The binder in this example covers a mostly helical surface of a DnaJ family molecular chaperone from the Rhizobium/Agrobacterium group. Charged side chains, many of them lysines and arginines, are mixed there with aliphatic and aromatic ones. The sequence shown may represent a single domain of the protein.

Target: MDLQRRKLKVLEAKAFETLDLSPDATPEEIRSRYKQRLKMHHPDANHGERNSEDELRASIDAHKILKLNGFC

Starting nanobody (VHH): QVQLVESGGGLVQPRGSLRLSCAASGFTVEDYVTSWYRQAPGKEREMVSTIYPEDDDTNYSDSVKGRFTISRDNAKNTVYLHMNSLKPEDTAVYYCNAYGTTENPWGQGTQVTVSS

Predicted starting complex, target first:
Amino acid sequence: MDLQRRKLKVLEAKAFETLDLSPDATPEEIRSRYKQRLKMHHPDANHGERNSEDELRASIDAHKILKLNGFC
Amino acid sequence: QVQLVESGGGLVQPRGSLRLSCAASGFTVEDYVTSWYRQAPGKEREMVSTIYPEDDDTNYSDSVKGRFTISRDNAKNTVYLHMNSLKPEDTAVYYCNAYGTTENPWGQGTQVTVSS
């Protein structure tokens, strides 16, 4: 049974949305997009952007939800 | 309780080396973005180096690239900054910070002084 095909919980759906991924994303795609978002929102990459820390935290939280629930 | 503790600072001659340690407790440092920053008197805090979760991808400011190396020892829950070819311009208080926890903890800082 493909776990990615089961009905998503609200938090799982929000996690995929946060990472801008389809729920059909492979574990490798999730890890790659996660790393991309961390680099994009790190203060060094965004020099003075006000919400970079919030976006970085959201990306980490989304990844934790997906990892905890077996998507990556 | 989440905490970061820096150590390893000191007085060093130009072109010398130091290793700074950032020991984490209350969270698994490998899951978060850990950065070293520094702040010299009268200057804004600046990023020095960053290590990213899981695959140990790293980034460095131009001022330290080629001289400093960040690394992580997951078994010790510790991030290191290996500083080589030190210059007087590297004199600062060095801080580590973890991004992505609720607290985004900072350490207390460790002083690095490079004197001629």
């Amino acid at each position: 049974m493909d776990l990615q095909r089961r009905k998503l919980k609200v938090l799982e759906a929000k996690a995929f949305e946060t990472l801008d991924l389809s729920p059909d994303a492979t574990p490798e795609e999730i890890r790659s997009r996660y790393k991309q978002r961390l680099k994009m929102h790190h203060p060094d990459a965004n020099h003075g952007e006000r919400n970079s820390e919030d976006e970085l935290r959201a990306s980490i939280d989304a990844h934790k939800i997906l990892k905890l629930n077996g998507f990556c | 309780q989440v905490q970061l503790v820096e150590s390893g600072g000191g007085l060093v001659q130009p072109r010398g080396s130091l290793r700074l340690s950032c020991a984490a407790s209350g969270f698994t440092v490998e899951d978060y973005v850990t950065s070293w920053y520094r702040q010299a008197p009268g200057k804004e805090r600046e990023m020095v180096s960053t290590i990213y979760p899981e695959d140990d991808d790293t980034n460095y400011s131009d001022s330290v690239k080629g001289r400093f190396t960040i690394s992580r020892d997951n078994a010790k829950n510790t991030v290191y900054l290996h500083m080589n070819s030190l210059k007087p311009e590297d004199t600062a208080v060095y801080y580590c910070n973890a991004y992505g926890t609720t607290e985004n903890p900072w350490g207390q800082g460790t002083q690095v002084t490079v004197s001629s």

Residues are numbered sequentially along each chain, not by an antibody convention. All structures are computational predictions, and every outcome is calculated from the modelled interface rather than measured. Each step alters the working design, the best sequence so far. Initially this is the starting nanobody, which cannot be placed on the target with confidence.

## Step 1: S35D

Substituting S35D in CDR1 leaves performance about level in silico. Neither the serine nor the aspartate version has a reliable pose, so there are no contacts to interpret. S35 stays.

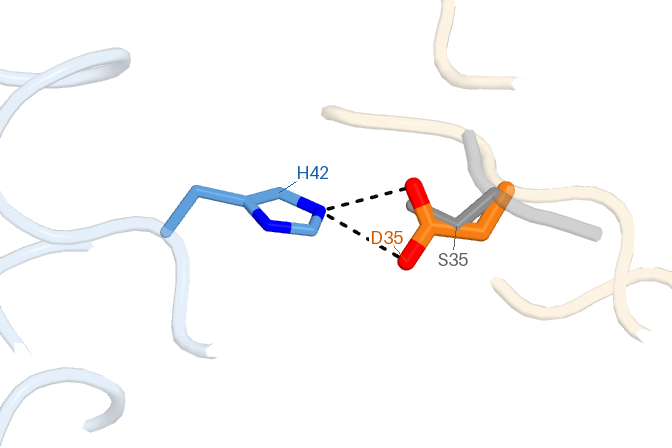
Binder S35D near target H42, with the old side chain gray, the new one orange and the target blue. Dashes in these pictures mark polar contacts in a single prediction; some don't hold up in repeat predictions, and the text doesn't count them.

## Step 2: Y32W and E54R

With Y32W in CDR1 and E54R in CDR2, the nanobody underperforms in silico. Its placement remains uncertain, so contacts cannot explain the decline, and both substitutions are dropped.

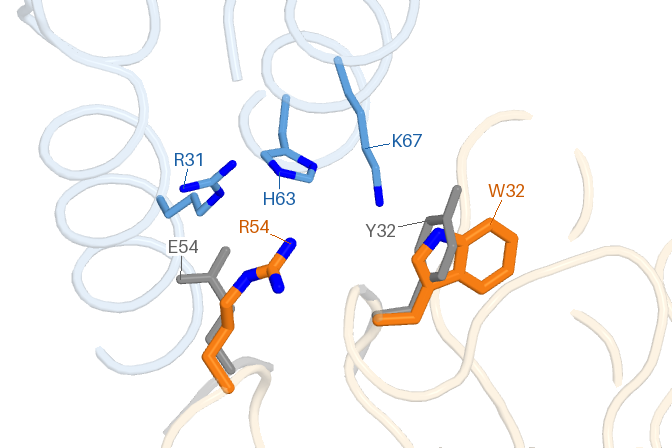
Y32W and E54R near target R31, H63 and K67, with the old binder laid onto the new pose.

## Step 3: Y52W and G100L

Combining Y52W in CDR2 with G100L in CDR3 outperforms the starting design in silico, and both are carried forward. A credible pose emerges, in which W52 lies against target K35, L38, K39 and H42, while L100 makes a backbone hydrogen bond to target R57. A broad indole ring plausibly suits the leucine and the hydrocarbon stems of the lysines, although this step cannot divide the credit.

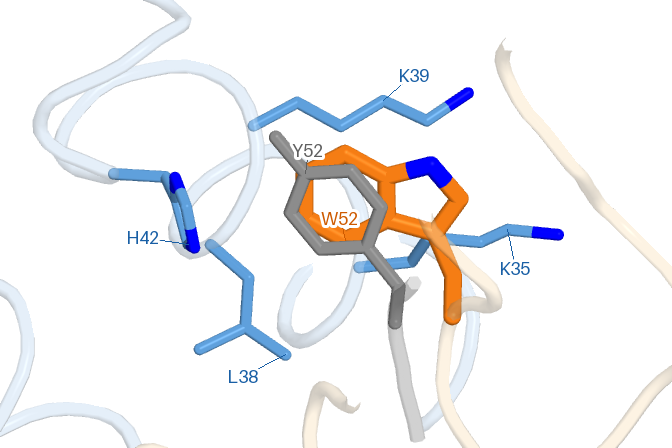
Y52W among target K35, L38, K39 and H42.

## Step 4: D55E and T101L

D55E and T101L together roughly match the working design in silico and are not kept. The longer glutamate gives up the salt bridge from D55 to target K35. Leucine adds target I60 to threonine's contact with D61, while binder M47 leaves target D44. These gains and losses may cancel.

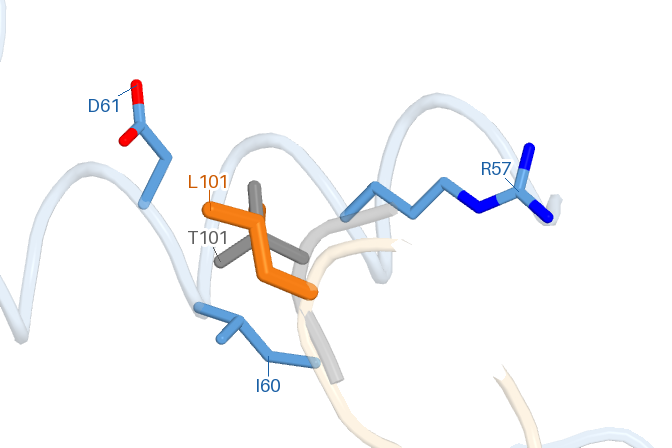
T101L beside target R57, I60 and D61.

## Step 5: S35Y and T101I

The pair S35Y and T101I underperforms by a wide margin in silico. Beforehand, S35 grazes target H42 and T101 rests on target D61; afterwards, no dependable pose remains. Tyrosine may be too bulky for the serine's place, but either substitution could be responsible.

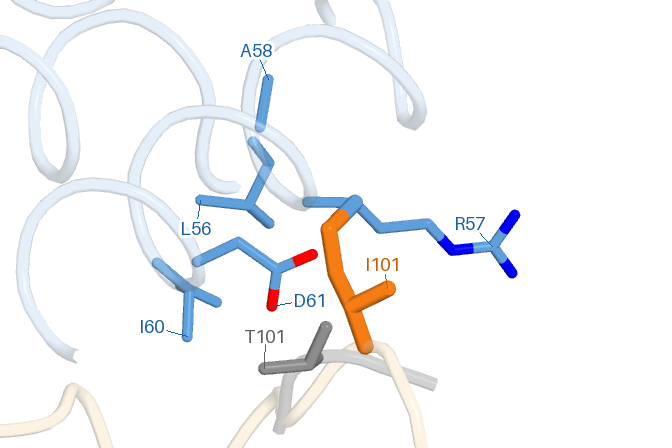
T101I with target L56, R57, I60 and D61.

## Step 6: D55W and T102D

Introducing D55W and T102D yields a variant that underperforms in silico. Again the pose becomes uncertain. T102 only brushes target R57, whereas D55 pairs with target K35, so removing that salt bridge is one possible cause.

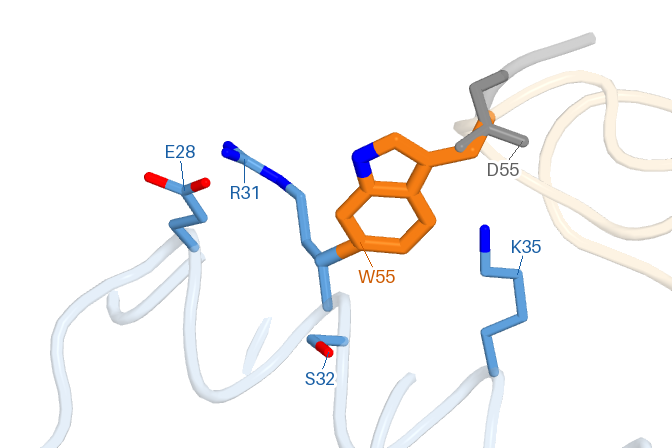
D55W near target E28, R31, S32 and K35.

## Step 7: E54F

The single substitution E54F strongly outperforms the working design in silico and is adopted. Glutamate's salt bridge to target R31 gives way to a phenyl ring packed against R31, Y34 and H63. Elsewhere, binder S35 gains a hydrogen bond to target D44, and binder Y99 and T101 settle against target I60.

A nearby arginine does not necessarily call for an acid. Its flat guanidinium group and long stem, together with neighboring rings, can form a good seat for an aromatic side chain, as they appear to here.

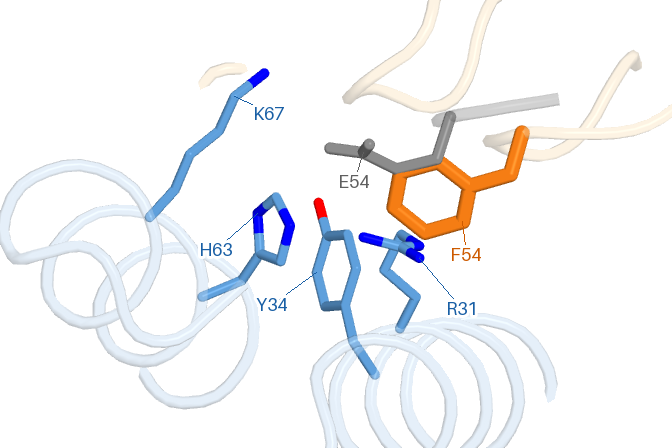
E54F among target R31, Y34, H63 and K67.

## Step 8: D31E

D31E, which lengthens a CDR1 side chain by one methylene, underperforms in silico. Both acids make a backbone hydrogen bond to target Y34, lie against H63 and K67, and form a salt bridge with K67. The contacts do not explain the difference, and D31 stays.

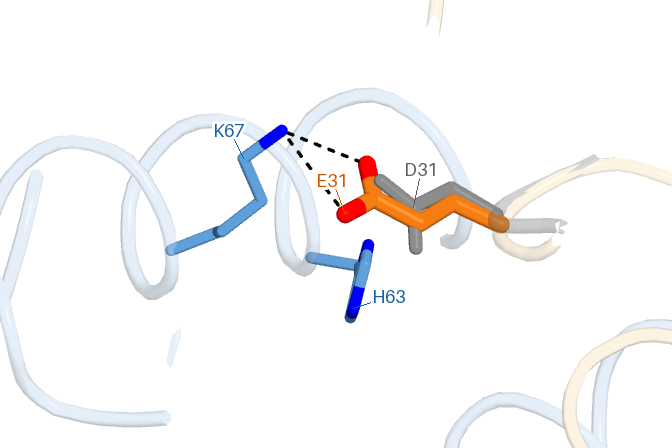
D31E beside target H63 and K67.

## Step 9: F54D

F54D underperforms severely in silico. Aspartate forms a salt bridge with target R31 but does not reach Y34 or H63, and binder Y99 and T101 lose target I60. This mirrors step 7 and suggests that covering the patch matters more than pairing with its charge.

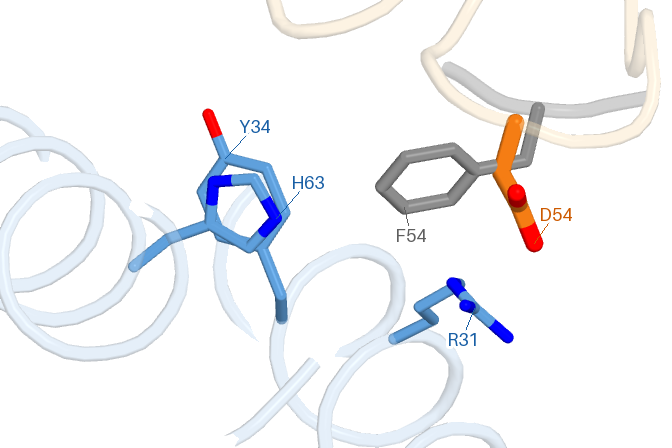
F54D with target R31, Y34 and H63.

## Step 10: F54I and Y99K

A variant carrying F54I and Y99K greatly underperforms in silico. Of the phenyl ring's partners, isoleucine retains only target R31, hinting that hydrophobicity alone is insufficient. K99 touches target P43 and L56 but lacks tyrosine's hydrogen bond to E53 and its contact with I60. The bond from binder S35 to target D44 also disappears.

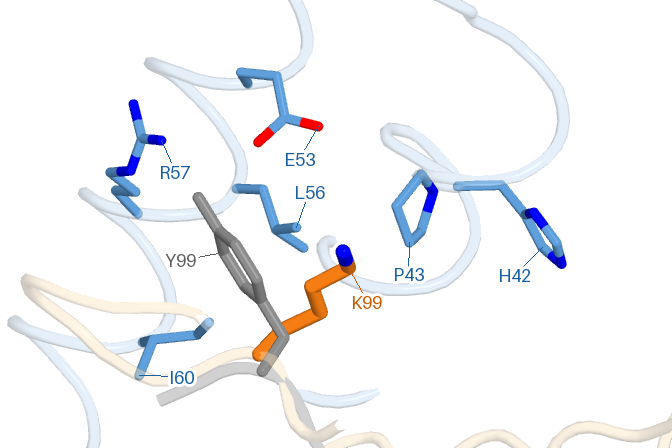
Y99K near target P43, E53, L56 and I60.

## Step 11: Y32K and F54A

Together, Y32K and F54A underperform markedly in silico. Y32 rests on target I60, whereas lysine merely skims target Y34, and alanine makes no lasting contact in place of F54. Binder S35 and Y99 also lose target D44 and I60, respectively. Removing both rings probably leaves too little packing, though their separate costs are unknown.

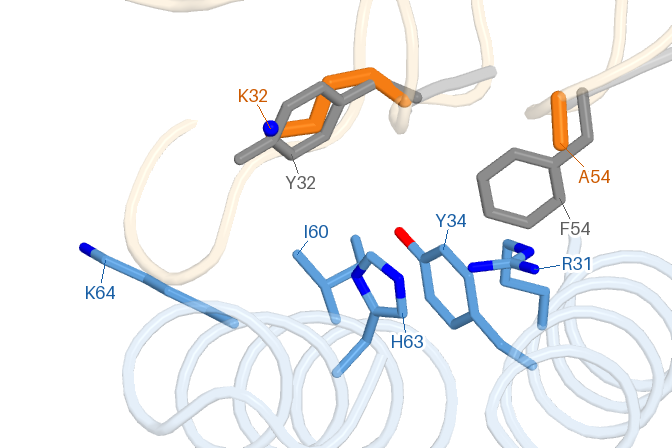
Y32K and F54A with target R31, Y34, I60, H63 and K64.

## Step 12: W52Q

On its own, W52Q underperforms in silico. Tryptophan spans target K35, L38, K39, H42, D44 and A45, while glutamine reaches only K39, and binder Y99 slips off target I60. Because position 52 is isolated here, the result supports the inference that the broad ring itself is valuable.

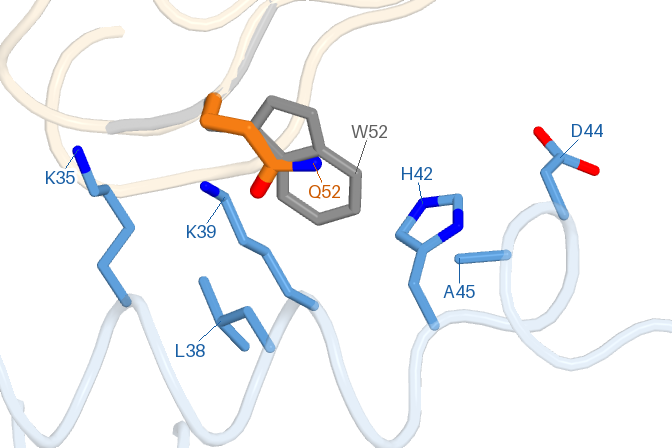
W52Q against target K35, L38, K39, H42, D44 and A45.

## Step 13: V33I and F54E

V33I with F54E underperforms heavily in silico. Isoleucine adds target L56 to valine's contacts with L38 and H42, but glutamate keeps only target R31, and the additional D44 and I60 contacts of step 7 vanish. Since F54E reverses that step, it is the likelier cause.

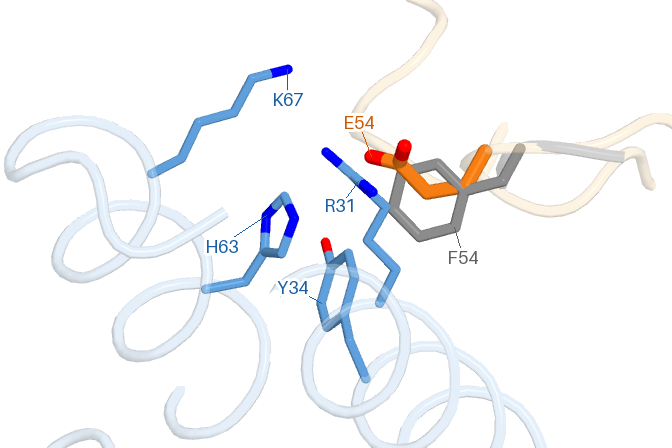
F54E near target R31, Y34, H63 and K67.

## Step 14: D57Y and N59Q

The CDR2 substitutions D57Y and N59Q substantially underperform in silico. D57 forms salt bridges with target K35 and K39, whereas neutral tyrosine simply leans on K39. Glutamine loses N59's hydrogen bond to the backbone of target D44, and binder W52 parts from target H42. The lysines seem to favor an acidic partner, although the substitutions are not tested separately.

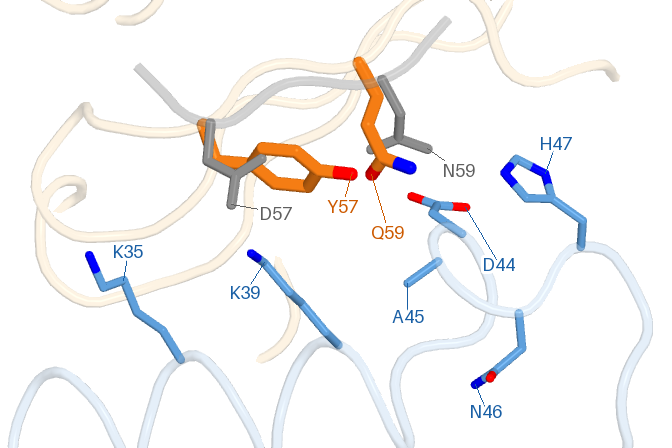
D57Y and N59Q near target K35, K39, D44 and A45.

## Step 15: P53Y and F54W

With P53Y and F54W, the nanobody underperforms sharply in silico. Tyrosine keeps proline's contacts with target Y34 and L38, adds R31 and H63, and hydrogen bonds to H63. Tryptophan, however, touches only R31. The enlarged neighbors may be competing for the patch that F54 covers.

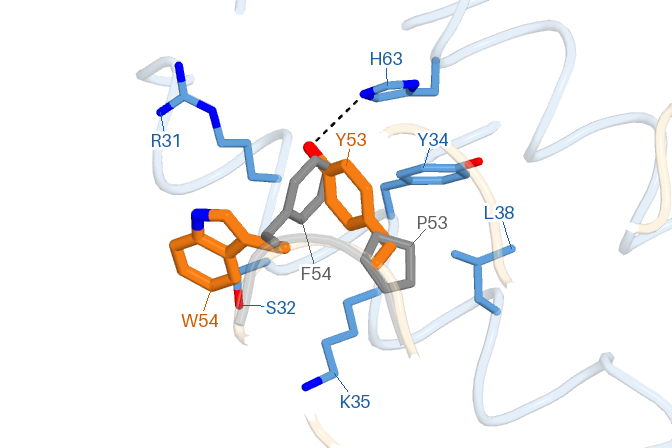
P53Y and F54W among target R31, Y34, L38 and H63.

## Step 16: F54Y and N59H

Pairing F54Y with N59H underperforms in silico. Tyrosine preserves the packing against target R31, Y34 and H63 and adds a hydrogen bond to H63. Histidine loses N59's bond to the backbone of target D44, and binder S35 also lets go of D44. The contacts point toward N59H, but a cost from the tyrosine hydroxyl cannot be excluded.

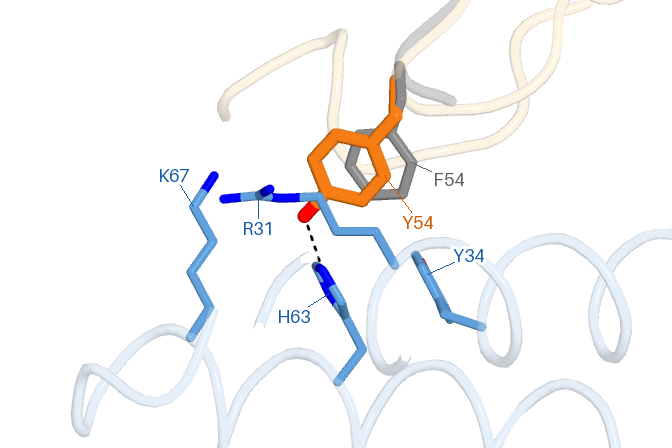
F54Y beside target R31, Y34, H63 and K67.

## Step 17: Y99R and T101P

Y99R and T101P, both in CDR3, outperform the working design in silico and are carried forward. Arginine replaces tyrosine's hydrogen bond to target E53 with a salt bridge, keeps L56 and exchanges I60 for P43. Proline gives up threonine's hydrogen bonds to target R57 and D61 and nestles against I60, D61 and K64.

Charge pairing and a stiffer loop may both help, apparently outweighing the contacts lost by binder V33 with target L38 and by binder S35 with target D44. Neither substitution can be credited alone.

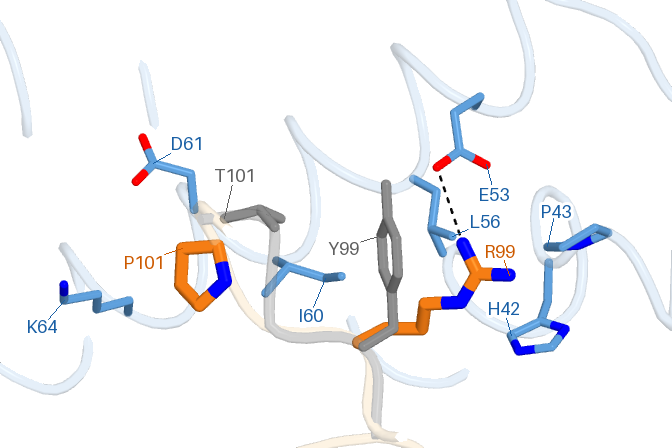
Y99R and T101P with target P43, E53, L56, I60, D61 and K64.

## Step 18: F54W and L100E

F54W plus L100E greatly underperforms the updated working design in silico. L100 has only glancing contact with target R57 and I60, and glutamate gains a salt bridge to K64. In CDR2, however, W54 misses target H63, P53 loses target Y34, and both W52 and D57 lose target K35. As in step 15, tryptophan may be too large for position 54.

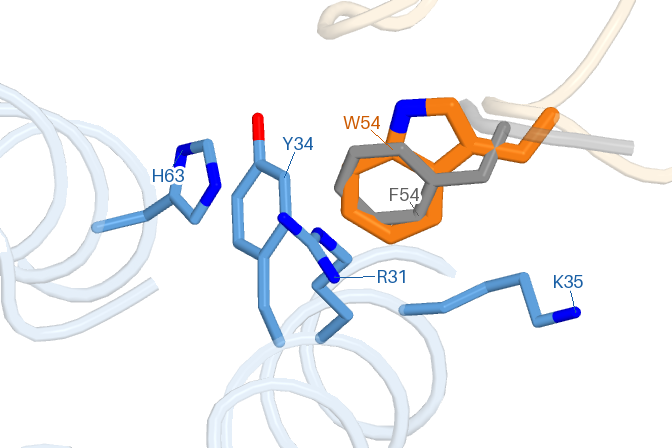
F54W near target R31, Y34, K35 and H63.

## Step 19: Y32K and N104I

The combination of Y32K and N104I underperforms by a large margin in silico. The nanobody can no longer be placed reliably. Y32 had packed against target I60, while N104 scarcely met target E53 and R57. The lost ring is therefore a plausible cause, but Y32K is never tested alone.

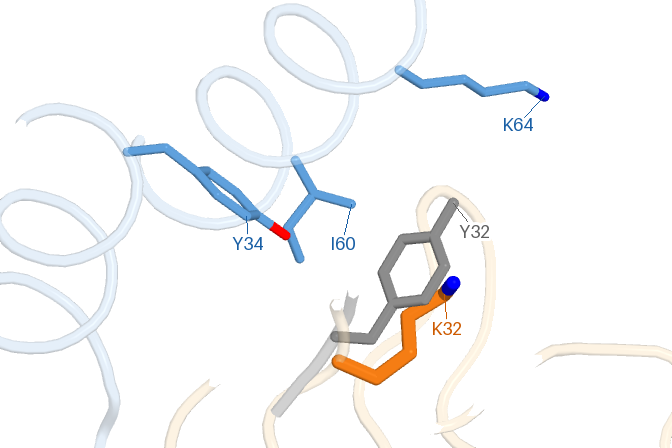
Y32K near target Y34, I60 and K64.

## The resulting design

The best design is that of step 17, carrying Y52W, E54F, Y99R, G100L and T101P. It far outperforms the start in silico and has a confidently predicted interface.

Final sequence: QVQLVESGGGLVQPRGSLRLSCAASGFTVEDYVTSWYRQAPGKEREMVSTIWPFDDDTNYSDSVKGRFTISRDNAKNTVYLHMNSLKPEDTAVYYCNARLPTENPWGQGTQVTVSS

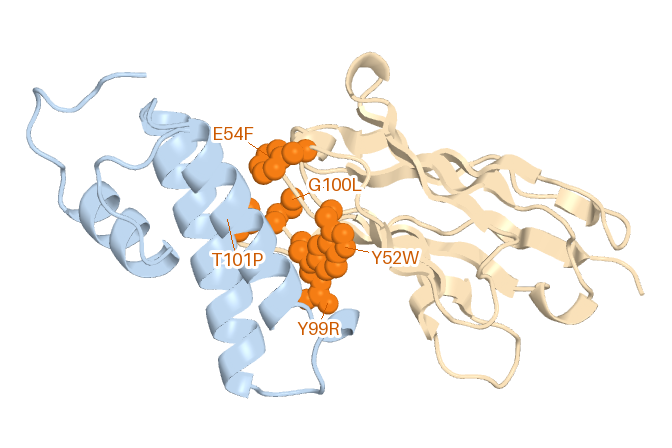
The final complex, with the target pale blue, the binder pale orange and side chains that differ from the start as orange spheres.

Against this target, the predictions favor aromatic packing bordered by complementary charges. The firmest evidence lies in CDR2, where single substitutions support tryptophan at 52, across target K35, L38, K39 and H42, and phenylalanine at 54, against target R31, Y34 and H63. Around these rings, the models favor aspartates facing lysines: binder D31 pairs with target K67, D55 with K35, and D57 with K35 and K39.

In CDR3, arginine at 99 and proline at 101 are favored as a pair, the first reaching target E53 and the second covering target I60, D61 and K64. Binder Y32 also rests on I60, V33 meets target H42, P53 meets target Y34 and L38, and framework residues Y37 and M47 contact target D44.

The predictions disfavor an acid at binder position 54, glutamine at 52 and glutamate at 31. Paired substitutions argue more tentatively against alanine, isoleucine or tryptophan at 54, lysine at 32, and aromatic residues at 35, 53, 55 or 57. A new salt bridge or hydrogen bond is not expected to help when it comes at the expense of the CDR2 packing.